The target is an antibiotic biosynthesis monooxygenase from the Rhizobium/Agrobacterium group, possibly represented here by a single domain.

Target sequence: MLKVIAQDFIRPEAVEIVMPLYRELVEKTKQEKLCIAYDLFVDQKDPGHFIFVEEWPDRAALDAHCATEHFTRLVPLINQHQWQEGSFILMDGFDPAT

The site is largely helical, taking in much of the target's segment from R59 to H81, together with strand residues such as D8, F52 and F88 and loop residues such as R11 and Q82. The binder is a nanobody of 118 residues, with three variable loops, CDR1 to CDR3, set on a framework.

Starting sequence: QWQLVESGGGLVQAGGSLRLSCTASGFTVSTNWMGWYRQTAGNEREWVAFIVSSGKIYYADSVKGRFTISRDNAKNTVYLQMNSLKPEDTAVYYCATMYRGYHGIASWGQGTPVTVSS

This is the structural model for those sequences.
Amino acid sequence: MLKVIAQDFIRPEAVEIVMPLYRELVEKTKQEKLCIAYDLFVDQKDPGHFIFVEEWPDRAALDAHCATEHFTRLVPLINQHQWQEGSFILMDGFDPAT
Amino acid sequence: QWQLVESGGGLVQAGGSLRLSCTASGFTVSTNWMGWYRQTAGNEREWVAFIVSSGKIYYADSVKGRFTISRDNAKNTVYLQMNSLKPEDTAVYYCATMYRGYHGIASWGQGTPVTVSS
Repeated sequence: MLKVIAQDFIRPEAVEIVMPLYRELVEKTKQEKLCIAYDLFVDQKDPGHFIFVEEWPDRAALDAHCATEHFTRLVPLINQHQWQEGSFILMDGFDPAT
Repeated sequence: QWQLVESGGGLVQAGGSLRLSCTASGFTVSTNWMGWYRQTAGNEREWVAFIVSSGKIYYADSVKGRFTISRDNAKNTVYLQMNSLKPEDTAVYYCATMYRGYHGIASWGQGTPVTVSS
């Protein structure tokens, strides 16, 4: 299993523009056969700081997600409004029983 | 450091053609997502095209059928072939890279100006 945190930094004045793009991205991503989890959060201290928490079976599934029509159409449009480089963390599960 | 250097911009008459080049250093174009944005004075950048690591290609509706993105992995370079140019295509064109799986542009070029005269 592959867990992901991704962060976007959008200009605060563009939040209303990107919200429908993010809504469609999340809705269509959750319909992908290999999507285990795809949740979007907003930082309480910065309305332009969007945080994705994702789960995929493996790296190949994540690569396939990034090749979908909705990702390849919507993400470039969202990126028009970024003010800072995003970040991306691939994570392993921590299992205290092992 | 990741760097992108654009070239090939200039003045061209409407209906003409122009090819932009973007050479990358510090990373490999074939393993990252490469694209073009353009910007007119007083506006935000507008997405134009990108090519993903698998070689799939995507265009904005305003340029479909007129612009072609391609890459040459041996030269670590991406191209934007612009045909049937219109005055509305006048802009500064920026090469951009997006790390696979990231949201957001990881690196921008300095831009190459394109002017299309009527």

Both chains are numbered sequentially, without an antibody numbering scheme. All structures and binding effects described here are computed rather than measured. Every substitution is made in the binder, and each variant is compared with the parent sequence, the best design up to that point.

## Variant 1: positions 100, 102 and 103

CDR3 receives R to K at position 100, Y to W at position 102 and H to L at position 103. R100 forms a salt bridge with target D63 near the like-charged R59, while Y102 and H103 rest against target F88 and F52, respectively. The variant's predicted engagement with the target fades sharply. No reliable pose emerges, and the loss cannot be assigned to any one substitution.

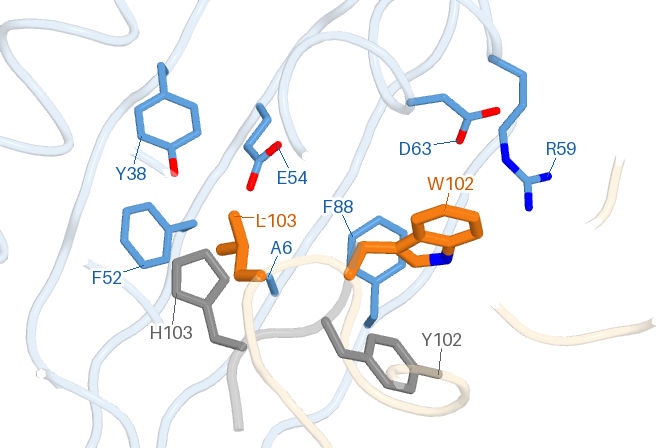
Y to W at position 102 and H to L at position 103 near target F52 and F88, with old side chains gray, new ones orange and target residues blue. Throughout, dashed lines are the polar contacts of just the one model drawn; only those that persist from model to model count as bonds in the text.

## Variant 2: position 50

F to L at position 50 replaces a CDR2 ring that lies against target P76. Its computed effect, relative to the parent sequence, is to reduce binding greatly. The complex cannot be modelled with confidence. Aromatic faces pack well on proline, and leucine may be a poor substitute among these particular neighbours.

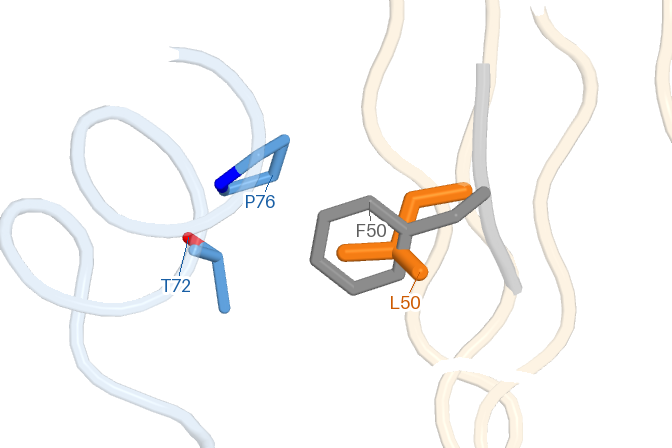
F to L at position 50, laid onto the parent's pose beside target T72 and P76.

## Variant 3: positions 33, 99 and 106

This variant combines W to F at position 33, Y to R at position 99 and A to V at position 106. W33, in CDR1, covers target C66, F71 and T72; in CDR3, Y99 meets target F88 and A106 grazes target E85. With these substitutions, the parent sequence is expected to remain the better binder. The new pose is uncertain, though reduced aromatic packing is a plausible cost.

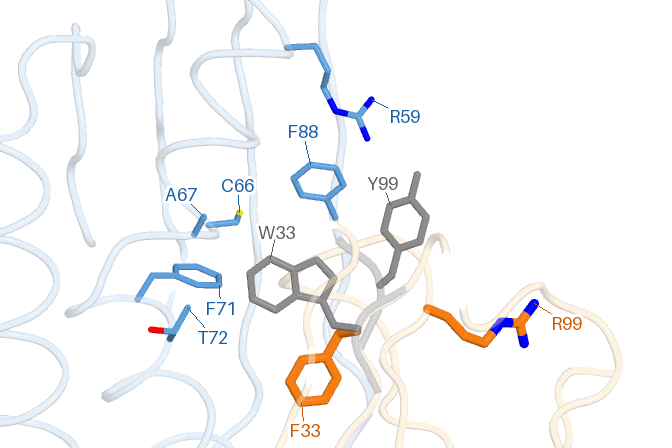
W to F at position 33 and Y to R at position 99, overlaid on the parent's pose near target C66, F71 and F88.

## Variant 4: positions 33, 58 and 101

W to T at position 33 accompanies Y to Q at position 58 and G to Y at position 101. W33 and the CDR2 residue Y58 share target T72, while G101 lightly touches target C66. Applied together, the substitutions yield a much looser predicted binder. No dependable contacts are available to distinguish lost packing from crowding in CDR3.

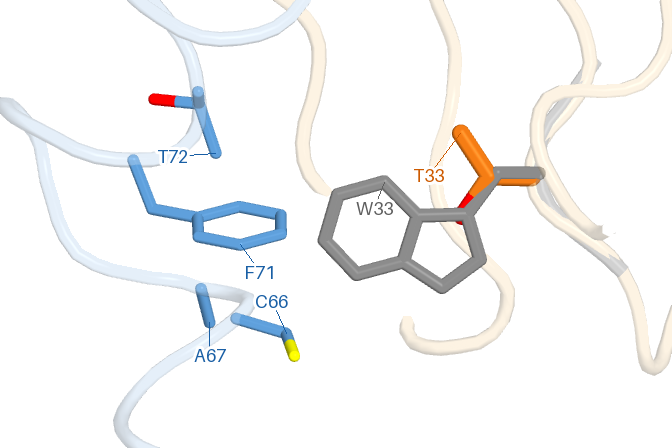
W to T at position 33, placed in the parent's pose against target C66, F71 and T72.

## Variant 5: positions 58, 101 and 105

The substitutions are Y to N at position 58, G to M at position 101 and I to S at position 105. Y58 contacts target T72, G101 skims target C66, and I105 packs against target N79 and Q82, with a backbone hydrogen bond to the latter. Modelled binding suffers badly. The pose is unresolved, but serine would offer little of isoleucine's packing surface.

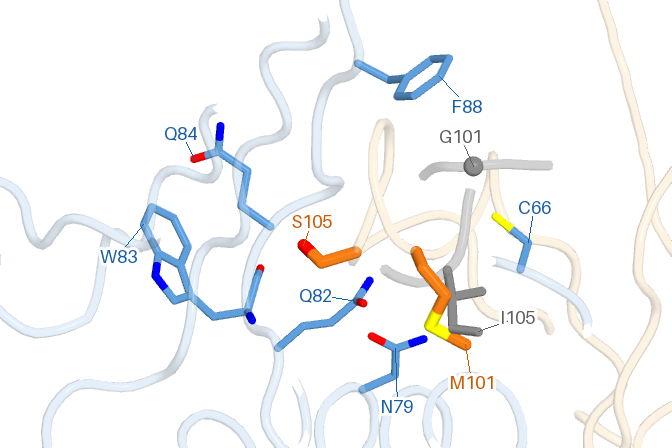
I to S at position 105 and G to M at position 101, laid onto the parent's pose near target C66, N79 and Q82.

## Variant 6: position 102

Y to H at position 102 exchanges the ring resting on target F88 for a smaller, more polar one. Introduced into the parent sequence, it produces a large computed loss in binding. No convincing pose results; histidine may be poorly suited to the nonpolar face of target F88.

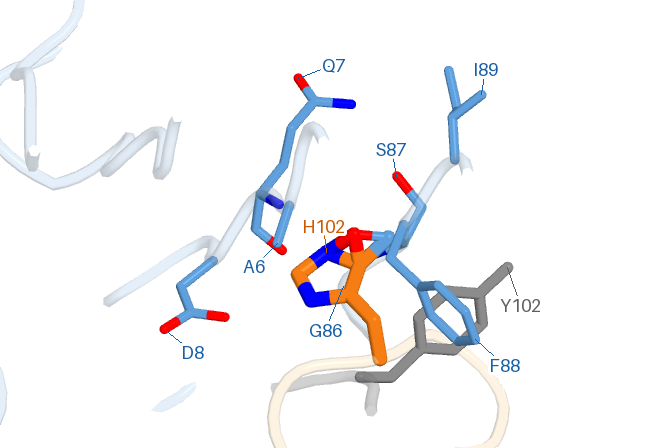
Y to H at position 102, with target A6, G86, S87 and F88.

## Variant 7: position 50

F to N at position 50 puts a small amide in place of the ring on target P76. The variant's engagement with the target is predicted to fade. Its placement is uncertain, but this position probably prefers a nonpolar residue, since a proline ring offers an amide no hydrogen-bonding partner.

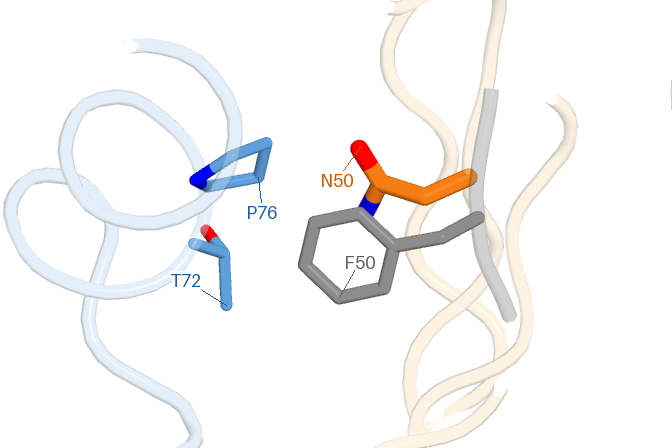
F to N at position 50, beside target T72 and P76.

## Variant 8: positions 100, 101 and 104

CDR3 takes R to P at position 100, G to W at position 101 and G to N at position 104. R100 pairs with target D63, G101 brushes target C66, and G104 lies at the edge of target D8, N79 and Q82. The modelled effect is a steep reduction in binding. There is no trustworthy pose, though adding proline while removing both glycines could restrict the loop's shape.

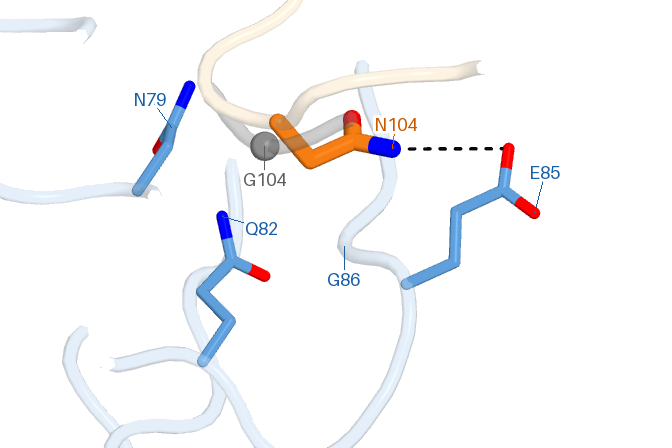
G to N at position 104, among target N79, Q82, E85 and G86.

## Variant 9: position 58

Y to V at position 58 shortens a side chain that leans on target T72. With this substitution, the parent sequence is predicted to be outperformed, and the variant replaces it. V58 scarcely reaches target T72, but binder K56 gains a hydrogen bond to that threonine, and binder Y102 gains one to target R59. Removing the ring may let the binder settle more favorably.

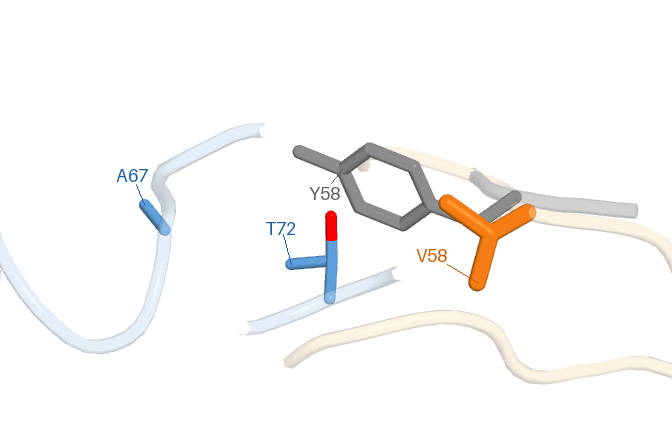
Y to V at position 58, with target A67 and T72.

## Variant 10: positions 99, 101 and 103

The new parent receives Y to A at position 99, G to F at position 101 and H to E at position 103. Y99 meets target F88, and G101 grazes target C66 and F71. H103 contacts target A6, D8 and F52, hydrogen bonding to the aspartate. The combination yields a far looser binder in the calculation. Although the pose is undetermined, glutamate beside target D8 could be repelled.

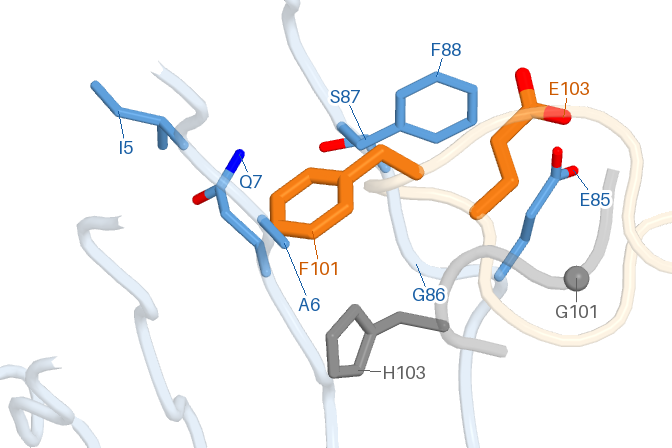
H to E at position 103 and G to F at position 101, overlaid on the parent's pose near target A6 and F88.

## Variant 11: position 104

G to D at position 104 adds a charged side chain where glycine makes only glancing contact with target D8, N79, Q82 and G86. Predicted binding suffers severely. With no reliable structure, crowding, backbone strain and repulsion from target D8 all remain possible causes.

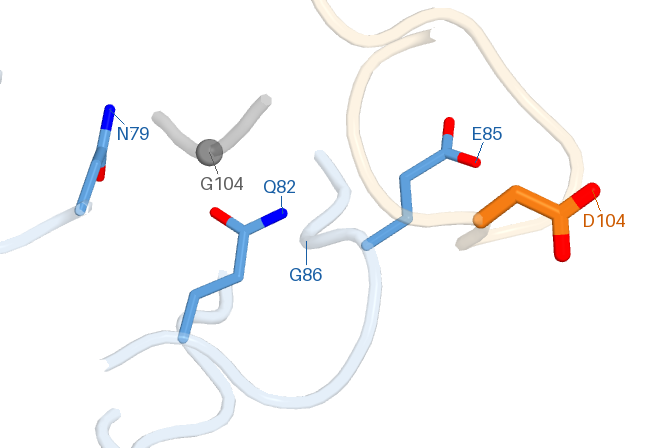
G to D at position 104, placed in the parent's pose near target N79, Q82 and E85.

## Variant 12: positions 33, 50 and 100

Here W to I at position 33 joins F to L at position 50 and R to N at position 100. In the parent, W33 covers target F71, T72 and P76, F50 also meets that proline, and R100 sits near the positive target R59. Introduced together, the substitutions produce a computed gain in binding, and all are carried forward.

I33 packs against target C66 and F71, and L50 against target T72. N100 hydrogen bonds to target D63 and, through its backbone, to target R59. Binder V52 and K56 now reach target A67 and V58 rests on target T72, although the K56 hydrogen bond and the packing of H103 on target D8 are lost. Relief of charge repulsion and a closer CDR2 fit may both contribute, but neither is isolated. Since L50 alone is unfavorable in variant 2, its value appears to depend on its neighbours.

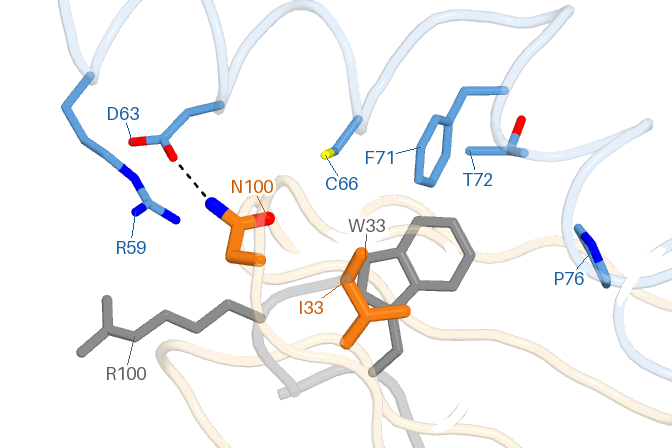
W to I at position 33 and R to N at position 100, with target R59, D63, C66 and F71.

## Variant 13: positions 58, 100 and 106

V to Y at position 58 and N to R at position 100 restore starting residues, alongside A to V at position 106. V58 contacts target T72, N100 bonds to target R59 and D63, and A106 skims target E85. Predicted engagement fades markedly. No pose is secure, but renewed bulk at 58 and positive charge near target R59 are plausible liabilities.

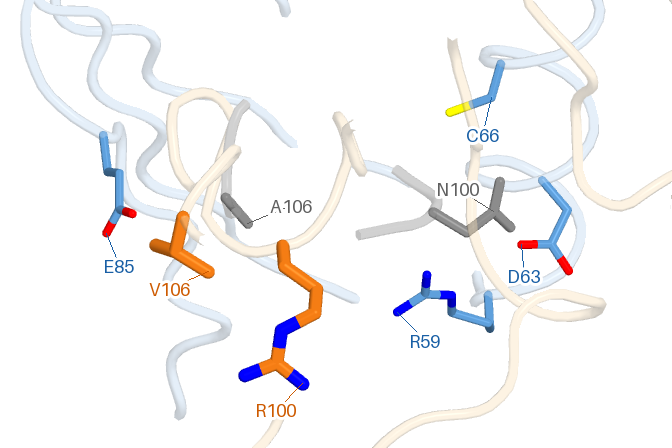
N to R at position 100 and A to V at position 106, laid onto the parent's pose near target R59, D63 and E85.

## Variant 14: positions 101, 104 and 105

The substitutions are G to S at position 101, G to F at position 104 and I to A at position 105. G101 brushes target L62 and C66, G104 brushes target D8, N79 and Q82, and I105 packs against the latter two. Their computed effect is to reduce binding substantially.

S101 only grazes target F88, F104 only grazes target N79, and A105 meets target E85. Binder Y37 loses its hydrogen bond to the backbone of target P76, and K56 loses its packing on target A67 and T72. The disturbance thus seems to spread well beyond CDR3.

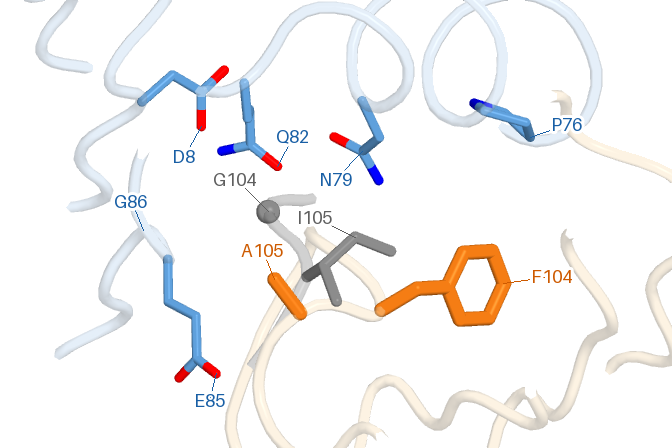
I to A at position 105 and G to F at position 104, with target D8, N79, Q82 and E85.

## Variant 15: position 102

Y to A at position 102 removes a tyrosine that now contacts target A6, G86, S87 and F88 and hydrogen bonds to the target backbone at G86 and S87. The parent sequence is expected to be outperformed, and this variant succeeds it.

A102 still rests on target F88, and binder H103 gains a hydrogen bond to target Y38, while binder Y37 loses its bond to target P76 and its packing on target Q80. A methyl group may preserve nonpolar contact while giving the loop room to settle, which histidine, tried in an earlier parent, may not allow.

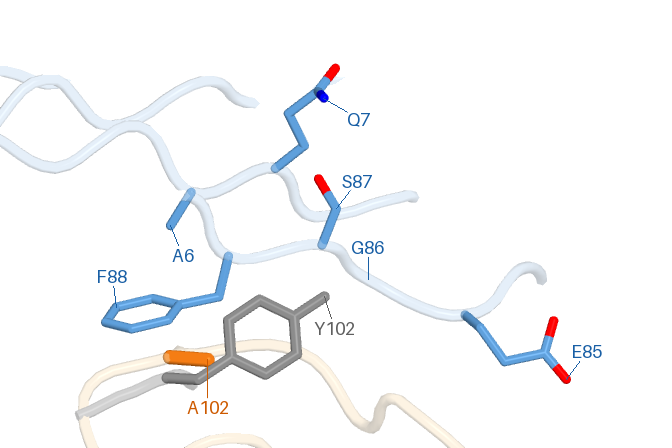
Y to A at position 102, with target A6, G86, S87 and F88.

## Variant 16: position 58

V to Y at position 58, now made alone, enlarges the side chain on target T72. Modelled binding suffers heavily. Y58 meets target A67 and the pose shifts: binder I33, Y37 and E44 leave target F71, N79 and R11 for D63, P76 and L77, respectively. Together with variant 9, this suggests that tyrosine is too bulky for the preferred fit.

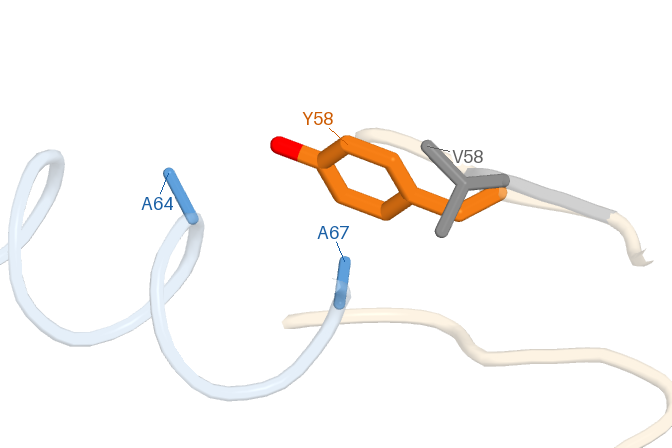
V to Y at position 58 near target A64 and A67, with the parent laid onto the new pose.

## Variant 17: position 99

Y to H at position 99 alters a ring lying on target F88. It yields a predicted binder about equivalent to the parent sequence, which is retained. H99 keeps the same contact, suggesting that either ring is adequate here.

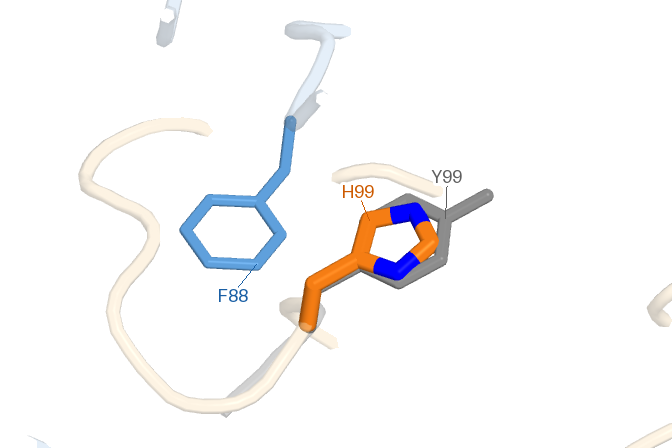
Y to H at position 99, against target F88.

## Variant 18: positions 50, 54 and 102

L to F at position 50 is combined with S to D at position 54 and A to Y at position 102. L50 spans target T72 and P76, S54 skims target A67, and A102 meets target F88. Introduced into the parent sequence, these produce a large predicted loss in binding.

F50 keeps only target P76, while D54 and Y102 retain their predecessors' partners. Binder Y37 recovers its contacts with target P76 and Q80, but K56 loses its packing on target A67 and G104 its backbone hydrogen bond to target D8. The restored rings may displace both loops, although a cost from the aspartate cannot be excluded.

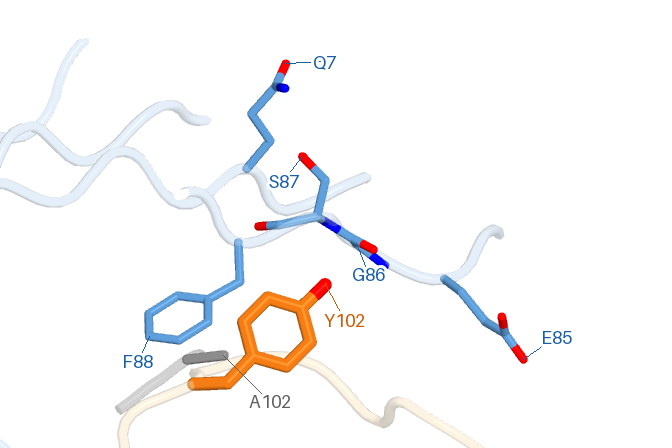
A to Y at position 102, with target G86, S87 and F88.

## The resulting interface

The best design is variant 15, which carries I33, L50, V58, N100 and A102 and is predicted to bind far better than the starting sequence.

Final sequence: QWQLVESGGGLVQAGGSLRLSCTASGFTVSTNIMGWYRQTAGNEREWVALIVSSGKIVYADSVKGRFTISRDNAKNTVYLQMNSLKPEDTAVYYCATMYNGAHGIASWGQGTPVTVSS

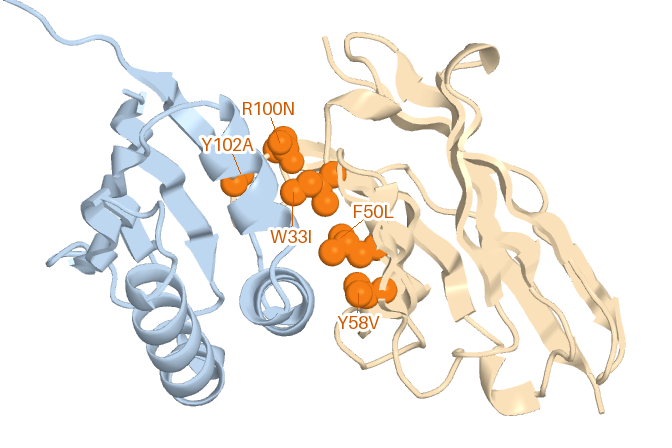
The final complex, with the target pale blue, the binder pale orange and side chains that differ from the start as orange spheres.

Against the target's helical surface from C66 to P76, the predictions favor compact aliphatic side chains at binder positions 33, 50 and 58, taken as a set. They are supported by K56 on target A67 and M98 on target V75. The unvaried framework extends the interface, with E44 forming a salt bridge to target R11, Y37 meeting target N79, and W47 covering target P76 and Q80.

In CDR3, the favored design has a neutral hydrogen-bonding residue at 100 beside target R59 and D63, with tyrosine or histidine at 99 and alanine at 102 against target F88. It retains H103 for hydrogen bonds to target Y38 and E54, G104 against target D8, and I105 along target N79 and Q82, although positions 100, 103 and 105 are never varied alone.

The predictions argue against tyrosine at 58, asparagine at 50, histidine at 102 and aspartate at 104. Less directly, they discourage replacing G101, since every combination that does so fares poorly. Overall, they favor modest side chains that appear to let the loops fit together against the target, even at the expense of a large ring's own contacts.